The target was a type II toxin-antitoxin system HicB family antitoxin from Chloroflexota.

Target sequence: MNVDDYLQRPYTRILESDETGGWSARVLELEGCFSGGDTPDEANRNLSEAMSLWIEFQLEHGYEIPEPIDPATRWDEEDAPAARREAAPAA

Starting antibody Fv, with the heavy chain (HC) and light chain (LC) each numbered sequentially: VH: QVQLKESGPGLVAPSQSLSITCTVSGFKLNEFFFSWIRQPPGKGLEWLGVIITAPNSVYNSAFLSRLSISKDNSKSQVFLKMNSLQTDDTAIYYCVRQNLLDLDVWGAGTTVTVSS VL: DVLMTQTPLSLPVSLGDQASISCRSSQSLVSRSGILMLEWYLQKPGQSPQLLIYKASERASGVPDRFSGSGSGTDFTLKINRVEAEDLGLYYCFQTVKSPWTFGGGTKLEIK

Computed backbone of the complex, before any changes:
């Protein structure tokens, strides 16, 4: 797989406002894959660039690229703590 | 108040090992890469390696056989170990926060002198 | 390894002068994604280096607009309009296109 193939896979992006009024973005599955921006849209566009560089660096050095975490499997009962999803009311 | 602070031995005898601890504060360790860079007296900068994830580090090939970089996210610490030091390993050693490829925050450095 | 050659090695200036520092690489610094993987760092006397320019031409946060970077492929230039006393020190270019990542040899910006 090349960099463009990875970019099309369903990785999870997390966007958060920061205390300076800007925005940060990161890829859940890709530790250290991080960007920022003045708006959520800018942070997300910058994250795509960061992903390209992150993946390119890993492939150059023969490291494995983590698989996307499938949203459907994030609530697998066998692997999840009771509070992982709507099971949070695990009263 | 983002900070990186290196703590090292100061003086090391030839053929011995170097261990440096970098303690970080003001940010989450797992959101960044960390490079080690050194500067011999009166000389330029030399990149030693980078840690990406706990087991995944990339080393300058000149140091591959004797350099180890690791981190402990729970302690907010990054570590450098270098074996078989010689006098030309005398330098200031910097711990550097790396936003992907950009060396955006540098520690003050710790001076290591290799002398018998 | 990618060789990074800086010129001049020493650049004496008067305050208010324009300064120009060259960095030449032994191979292209364009990533597979088309990004220029060239950065500039300033090490002021007695201090750690600090990032000035990334992607060849983008100023890091807090860097005055009198600093500008340009170039393509293998030839890069850092320009300083109207040098100030705080700009004095050692300038390094740095490439991250190919491991090992390498710095240029440095250019000392100093008062005549």

Every structure and binding outcome here was predicted, and none was measured.

The first candidate carried HC L100Q in CDR-H3, and taken on its own, this mutation appeared to disfavor predicted binding. HC Leu100 had rested against the target's helical residues Ala50, Leu53 and Trp54. With glutamine there, the antibody could not be placed reliably. Losing leucine's hydrophobic contact may have been costly in this background, but there was no dependable structure to check.

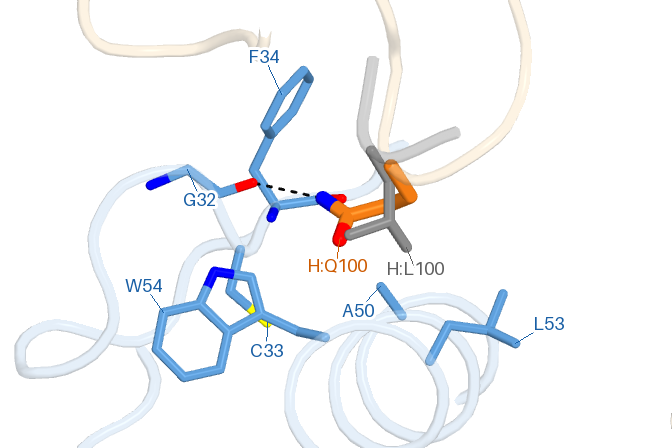
HC L100Q, with the old side chain in gray, the new one in orange and target residues, including Ala50, Leu53 and Trp54, in blue. Here and below, any dashes link polar atoms that lie close in one sampled model; the text goes by what most predictions agree on, which may be fewer bonds.

The predicted affinity of the HC F33W variant probably rose above the running best. In CDR-H1, phenylalanine had touched the target's Gly32 and Trp54, whereas tryptophan lay against Trp54 and Phe57. The larger ring system plausibly covered this aromatic face of the helix better. The mutation was carried forward.

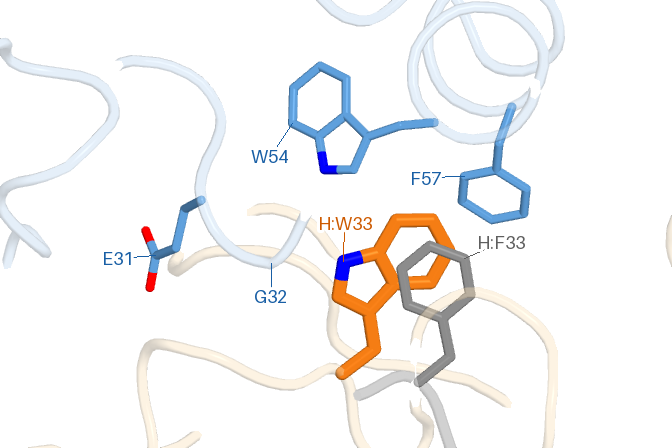
HC F33W beside target Glu31, Gly32, Trp54 and Phe57.

Modelled binding strength for HC E31K, also in CDR-H1, seemed level with the running best. Glutamate and lysine both just grazed the target's Gly32 and Phe34, which may explain why reversing the charge mattered so little. A backbone hydrogen bond appeared between LC Ser99 and target Glu60, but the mutation was not kept.

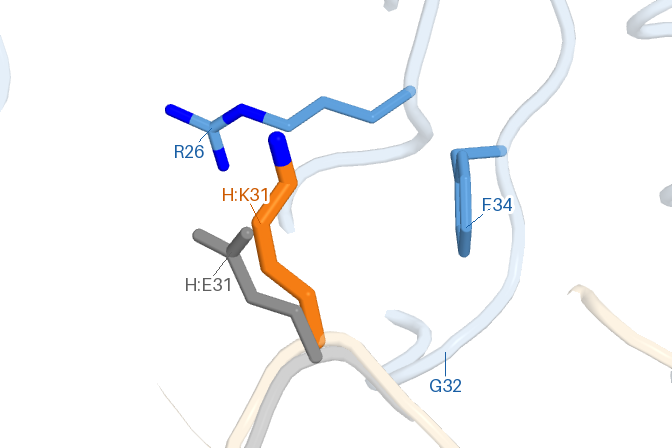
HC E31K near target Arg26, Gly32 and Phe34.

Taken together, HC V58P in CDR-H2 and LC S99Y in CDR-L3 appeared to disfavor predicted binding strongly. HC Val58 had leaned on the target's Phe57 and His61, while LC Ser99 had only brushed Glu60 and His61. The candidate gave no trustworthy binding arrangement and was dropped. Proline might have distorted the backbone, or tyrosine might have crowded the helix end, but the two effects could not be separated.

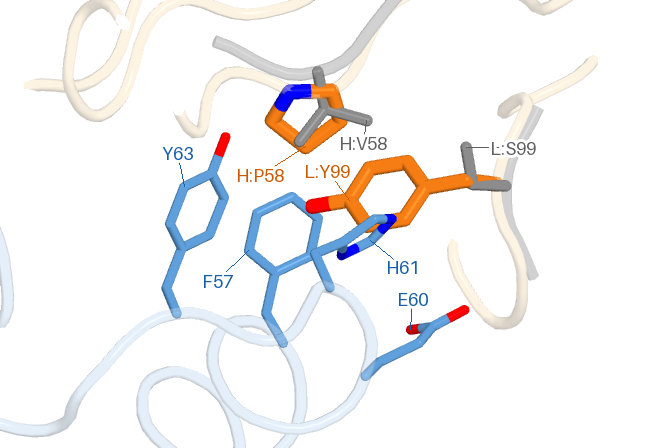
HC V58P and LC S99Y laid onto the earlier design's pose, with target Phe57, Glu60, His61 and Tyr63.

The HC L100F variant's computed affinity probably sank below the running best. Phenylalanine met the same target residues as leucine, namely Ala50, Leu53 and Trp54, so the contacts did not explain the loss. A rigid ring may simply have fitted this patch less well. Leucine stayed.

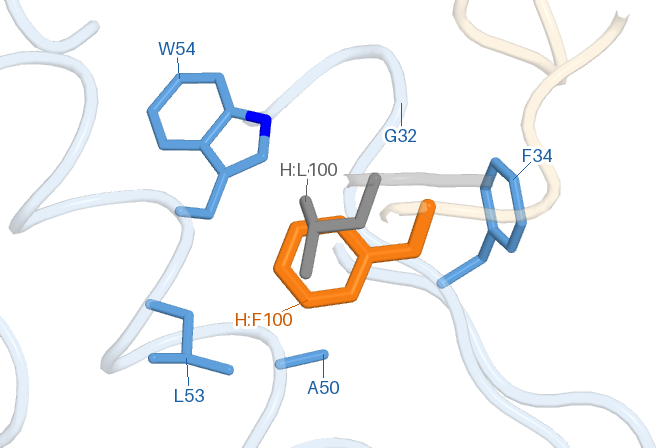
HC L100F with target Ala50, Leu53 and Trp54.

With HC E31D and HC N56D combined, expected binding strength seemed lower than for the running best. The shorter HC Asp31 still skimmed target Gly32 but no longer reached Phe34, and in CDR-H2, HC Asp56 sat against target Tyr63 as asparagine had. Added negative charge may have been unwelcome on this acidic target, though neither mutation could be blamed alone. Both were discarded.

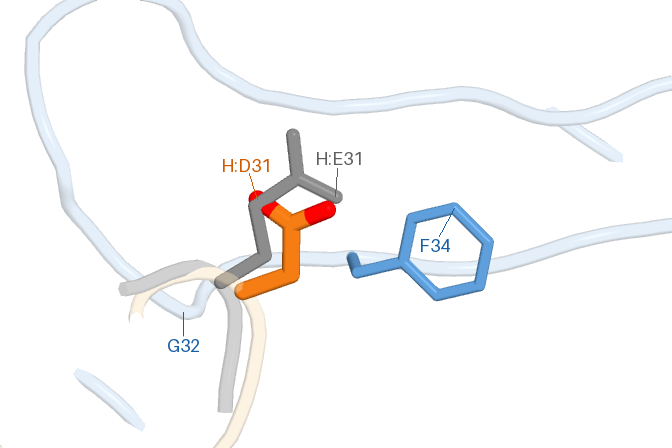
HC E31D beside target Gly32 and Phe34.

On its own, HC N30T appeared to favor binding in the prediction. In the running best, this CDR-H1 asparagine had made only glancing contact with the target loop at Glu31 and Gly32. Threonine settled against target Glu31, and its main chain hydrogen-bonded to that of Gly32, suggesting that the branched side chain helped position the backbone. Elsewhere, HC Ile52 gained contact with target Trp54, and HC Leu100 lost target Leu53. The mutation joined HC F33W in the running best.

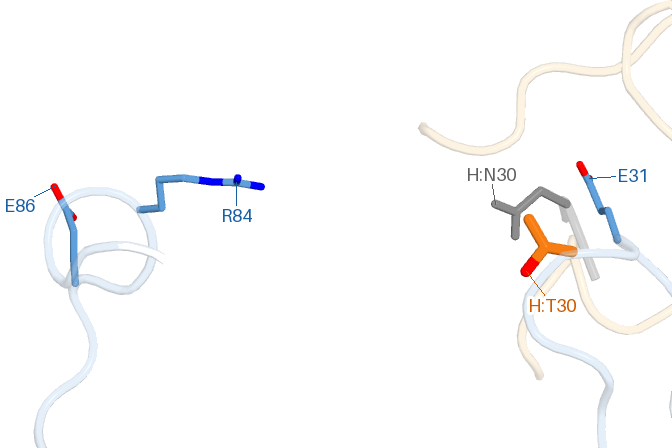
HC N30T with target Glu31, Arg84 and Glu86.

The HC S57A variant's predicted affinity probably climbed above the running best. This CDR-H2 residue made a backbone hydrogen bond to target Tyr63 before and after, so the serine hydroxyl looked dispensable. The benefit may have been indirect, since HC Thr53 gained a hydrogen bond to target Glu31, although HC Leu100 drew away from target Trp54 and LC Ile35 from target Glu49. Alanine was retained.

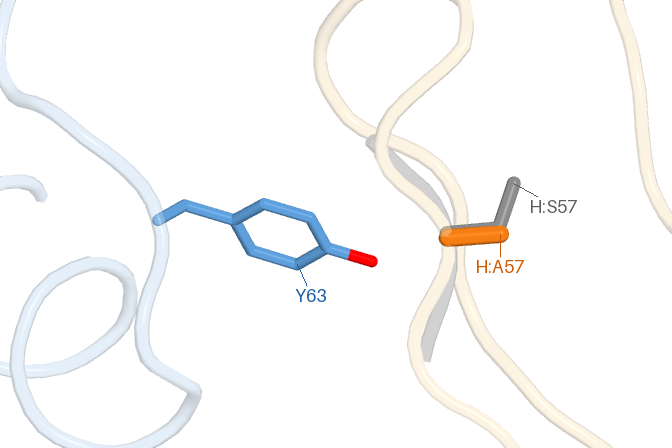
HC S57A next to target Tyr63.

Computed binding strength for LC S99D seemed on a par with the running best. Serine had hovered at the edge of the target's Glu60 and His61, and aspartate formed a hydrogen bond to His61. The cost of taking water away from a carboxylate may have offset that bond. The running best was unchanged.

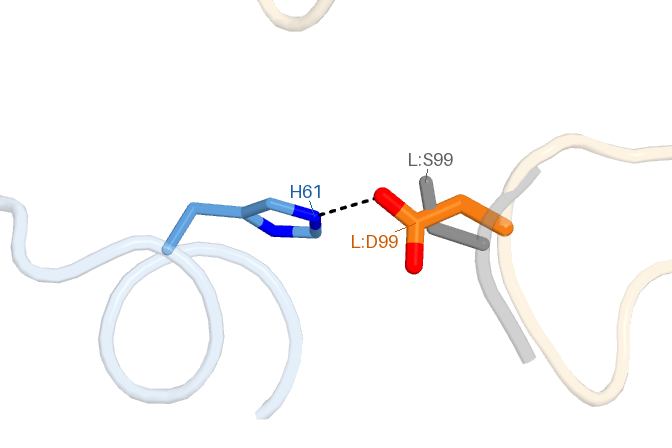
LC S99D next to target His61.

Taken alone, HC A57K appeared to weaken modelled binding. The backbone bond to target Tyr63 survived, but other contacts were redistributed. HC Asn56 gained a hydrogen bond to target Gln58, as did LC Arg32 and LC Ser33 to target Glu56. Meanwhile, HC Val50 lost target Phe57, HC Ile52 lost target Trp54, and HC Thr53 lost its bond to target Glu31. Trading aromatic packing for polar contacts was plausibly a poor exchange, and alanine remained.

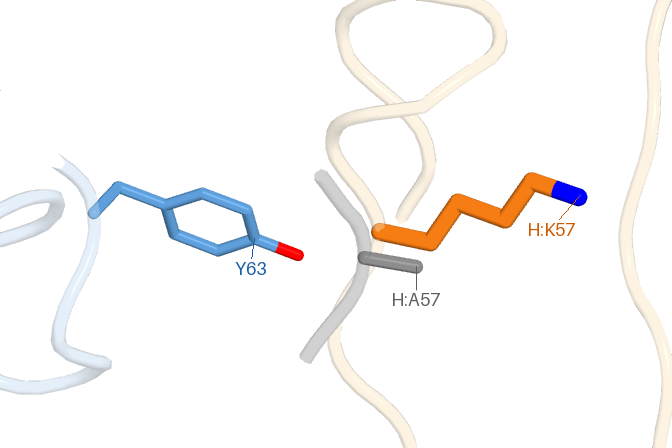
HC A57K beside target Tyr63.

For the candidate pairing HC L101V with LC R32K, predicted affinity probably stayed level with the running best. In CDR-H3, the shorter valine gave up leucine's contact with target Leu53, while in CDR-L1, lysine lay more fully against target Glu56 than arginine had. LC Ile35 regained target Glu49, and HC Thr53 lost its hydrogen bond to target Glu31. Gains and losses may have cancelled, and neither mutation was adopted.

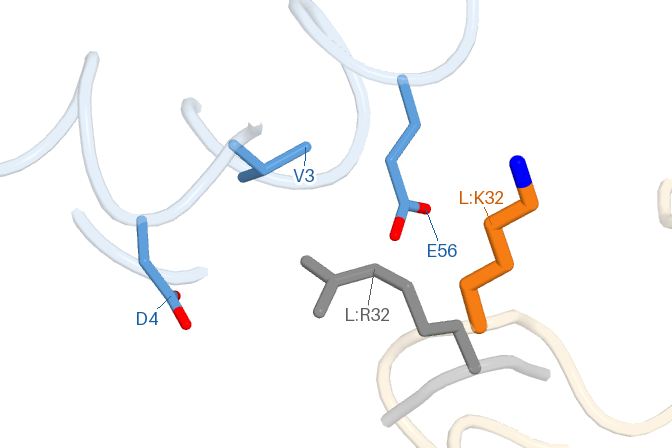
LC R32K with target Val3, Asp4 and Glu56.

Expected binding strength for HC N56K with LC S99L seemed far lower than for the running best. HC Lys56 kept the contact with target Tyr63, which HC Val58 now also reached, and LC Leu99 went beyond serine's light touch to press against target Phe57 and His61. The hydrogen bond from HC Thr53 to target Glu31 disappeared, but that had happened in the previous candidate without an overall penalty. The contacts did not account for so large a drop, and the pair was set aside.

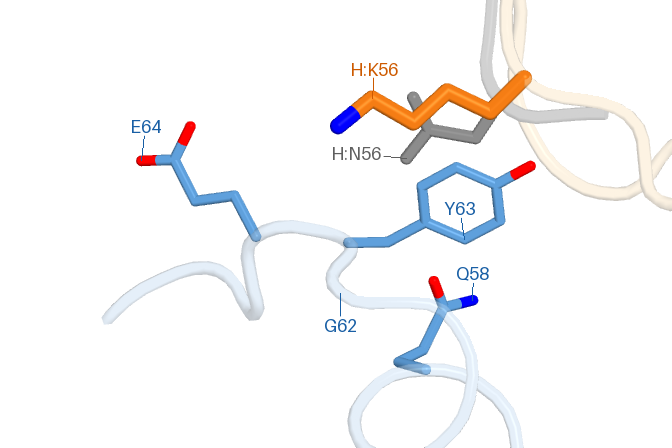
HC N56K among target Gln58, Gly62, Tyr63 and Glu64.

As a pair, HC N99K and HC L100D in CDR-H3 appeared to disfavor computed binding severely. The faint contact at HC position 99 moved from target Phe34 to Ser35 and Gly36, and the aspartate hydrogen-bonded to target Ser35 where leucine had touched Ala50. The whole antibody shifted, bringing HC Trp33 onto target Phe34, HC Ile52 onto target Gly32 and LC Arg32 into a salt bridge with target Asp4. HC Thr30 lost its hold on the target loop. The new charges were perhaps hard to accommodate in the original arrangement, and neither was kept.

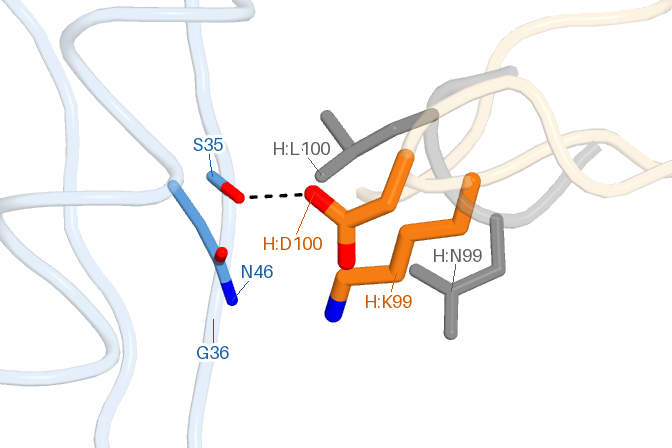
HC N99K and HC L100D, with the old binder laid onto the new pose, near target Ser35, Gly36 and Asn46.

With HC L100Q and LC S99T together, modelled affinity probably rose above the running best. HC Leu100 had by now been resting only on target Ala50, whereas glutamine touched Ala50 and Leu53 and hydrogen-bonded to the backbone of target Phe34. LC Thr99 replaced serine's marginal contact by nestling against target Phe57 and His61 and hydrogen-bonding to His61. Each side chain thus combined packing with a polar bond. HC L100Q alone had hurt the starting design, so either the threonine or the intervening mutations may have made the difference. Both mutations were carried forward.

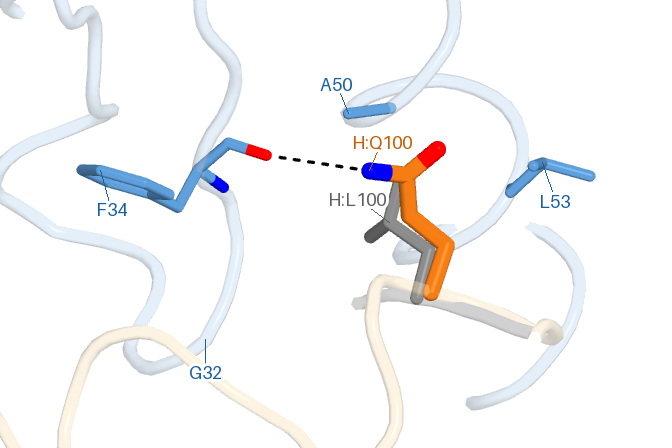
HC L100Q with target Gly32, Phe34, Ala50 and Leu53.

Predicted binding strength for HC I52R with LC T99Y seemed much lower than for the running best. In CDR-H2, HC Ile52 had covered target Trp54 and Phe57, and LC Thr99 had engaged target Phe57 and His61. No reliable complex emerged, and the candidate was rejected. A charge on the aromatic patch was one possible cause. Another was LC Tyr99, which had now featured in two candidates that could not be placed.

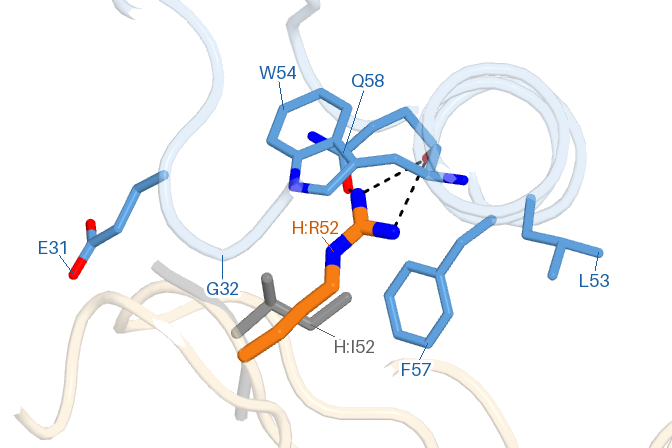
HC I52R near target Glu31, Trp54, Phe57 and Gln58.

Taken together, HC I52V and LC R32L appeared neutral for predicted binding. Valine preserved isoleucine's contacts with target Trp54 and Phe57, and leucine, like arginine, scarcely reached target Glu56. This suggested that a smaller hydrophobic residue could serve at HC position 52 and that the charge at LC position 32 contributed little. The running best stood.

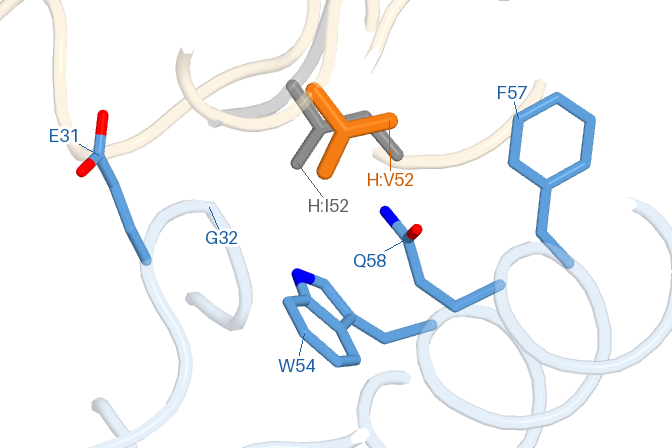
HC I52V with target Gly32, Trp54 and Phe57.

For HC V58I combined with HC Q100F, computed affinity probably sank far below the running best. HC Ile58 added target Tyr63 to valine's contacts with Phe57 and His61. HC Phe100 added target Trp54 to Ala50 and Leu53, but gave up the hydrogen bond to the Phe34 backbone. The antibody shifted, separating HC Thr30 from target Glu31 and Gly32, and HC Glu31 from target Phe34. Extra bulk may have levered CDR-H1 away, consistent with phenylalanine's earlier poor showing at this position, though the isoleucine could also have contributed. Neither was retained.

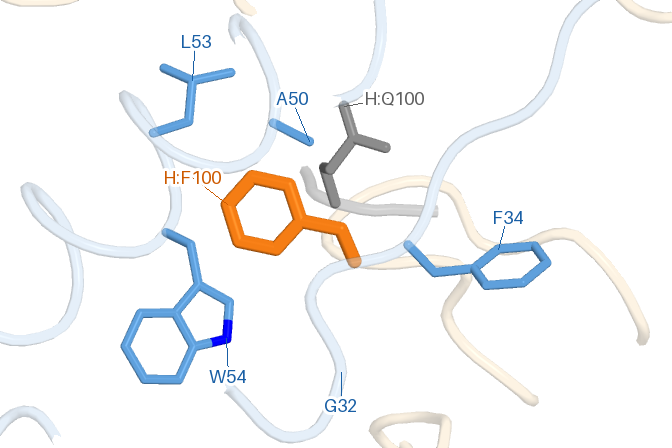
HC Q100F with target Phe34, Ala50, Leu53 and Trp54.

The best design overall carried HC N30T, HC F33W, HC S57A, HC L100Q and LC S99T. It was predicted to bind far better than the starting antibody, with a confidently modelled interface.

Final sequence: VH: QVQLKESGPGLVAPSQSLSITCTVSGFKLTEFWFSWIRQPPGKGLEWLGVIITAPNAVYNSAFLSRLSISKDNSKSQVFLKMNSLQTDDTAIYYCVRQNQLDLDVWGAGTTVTVSS VL: DVLMTQTPLSLPVSLGDQASISCRSSQSLVSRSGILMLEWYLQKPGQSPQLLIYKASERASGVPDRFSGSGSGTDFTLKINRVEAEDLGLYYCFQTVKTPWTFGGGTKLEIK

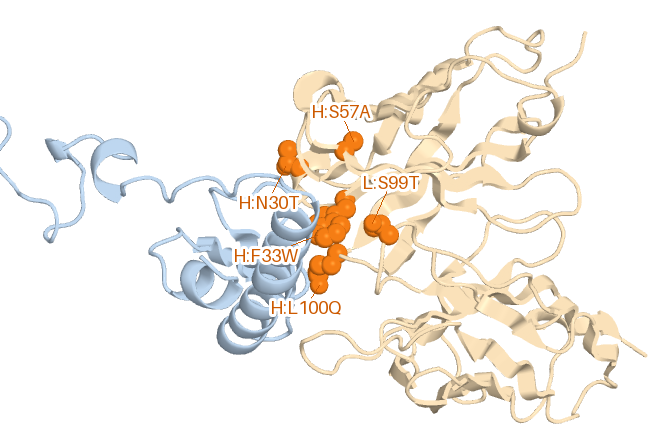
The final complex, with the target in pale blue, the antibody in pale orange and the side chains that differ from the start as orange spheres.

Above all, the predictions favored well-fitted hydrophobic cover for the target helix. That meant tryptophan at HC 33 and isoleucine or valine at HC 52 against target Trp54 and Phe57, with HC Val50, HC Val58 and LC Trp101 also surrounding Phe57. HC Leu101 covered target Leu53, though that contact looked less essential.

Around this core, they favored specific polar contacts. HC Thr30 and HC Trp33 hydrogen-bonded to the backbone of target Gly32, while HC Thr53 and the framework residues HC Lys71 and HC Asn73 held target Glu31. LC Lys55 formed a salt bridge with target Glu49. Beside target Tyr63, the preferred residues were a neutral asparagine at HC 56 and a small alanine at HC 57. Glutamine at HC 100 and threonine at LC 99, both uncharged and able to pack and hydrogen-bond, were favored as a pair in the improved background.

The predictions argued against phenylalanine at HC 100 and lysine at HC 57. Less certainly, because these came in pairs, they argued against charges at HC 52, 56, 99 and 100, proline or isoleucine at HC 58, and leucine or tyrosine at LC 99. Extra contacts alone were no guarantee, and the favored designs held the target's helix and its Glu31–Gly32 loop at the same time.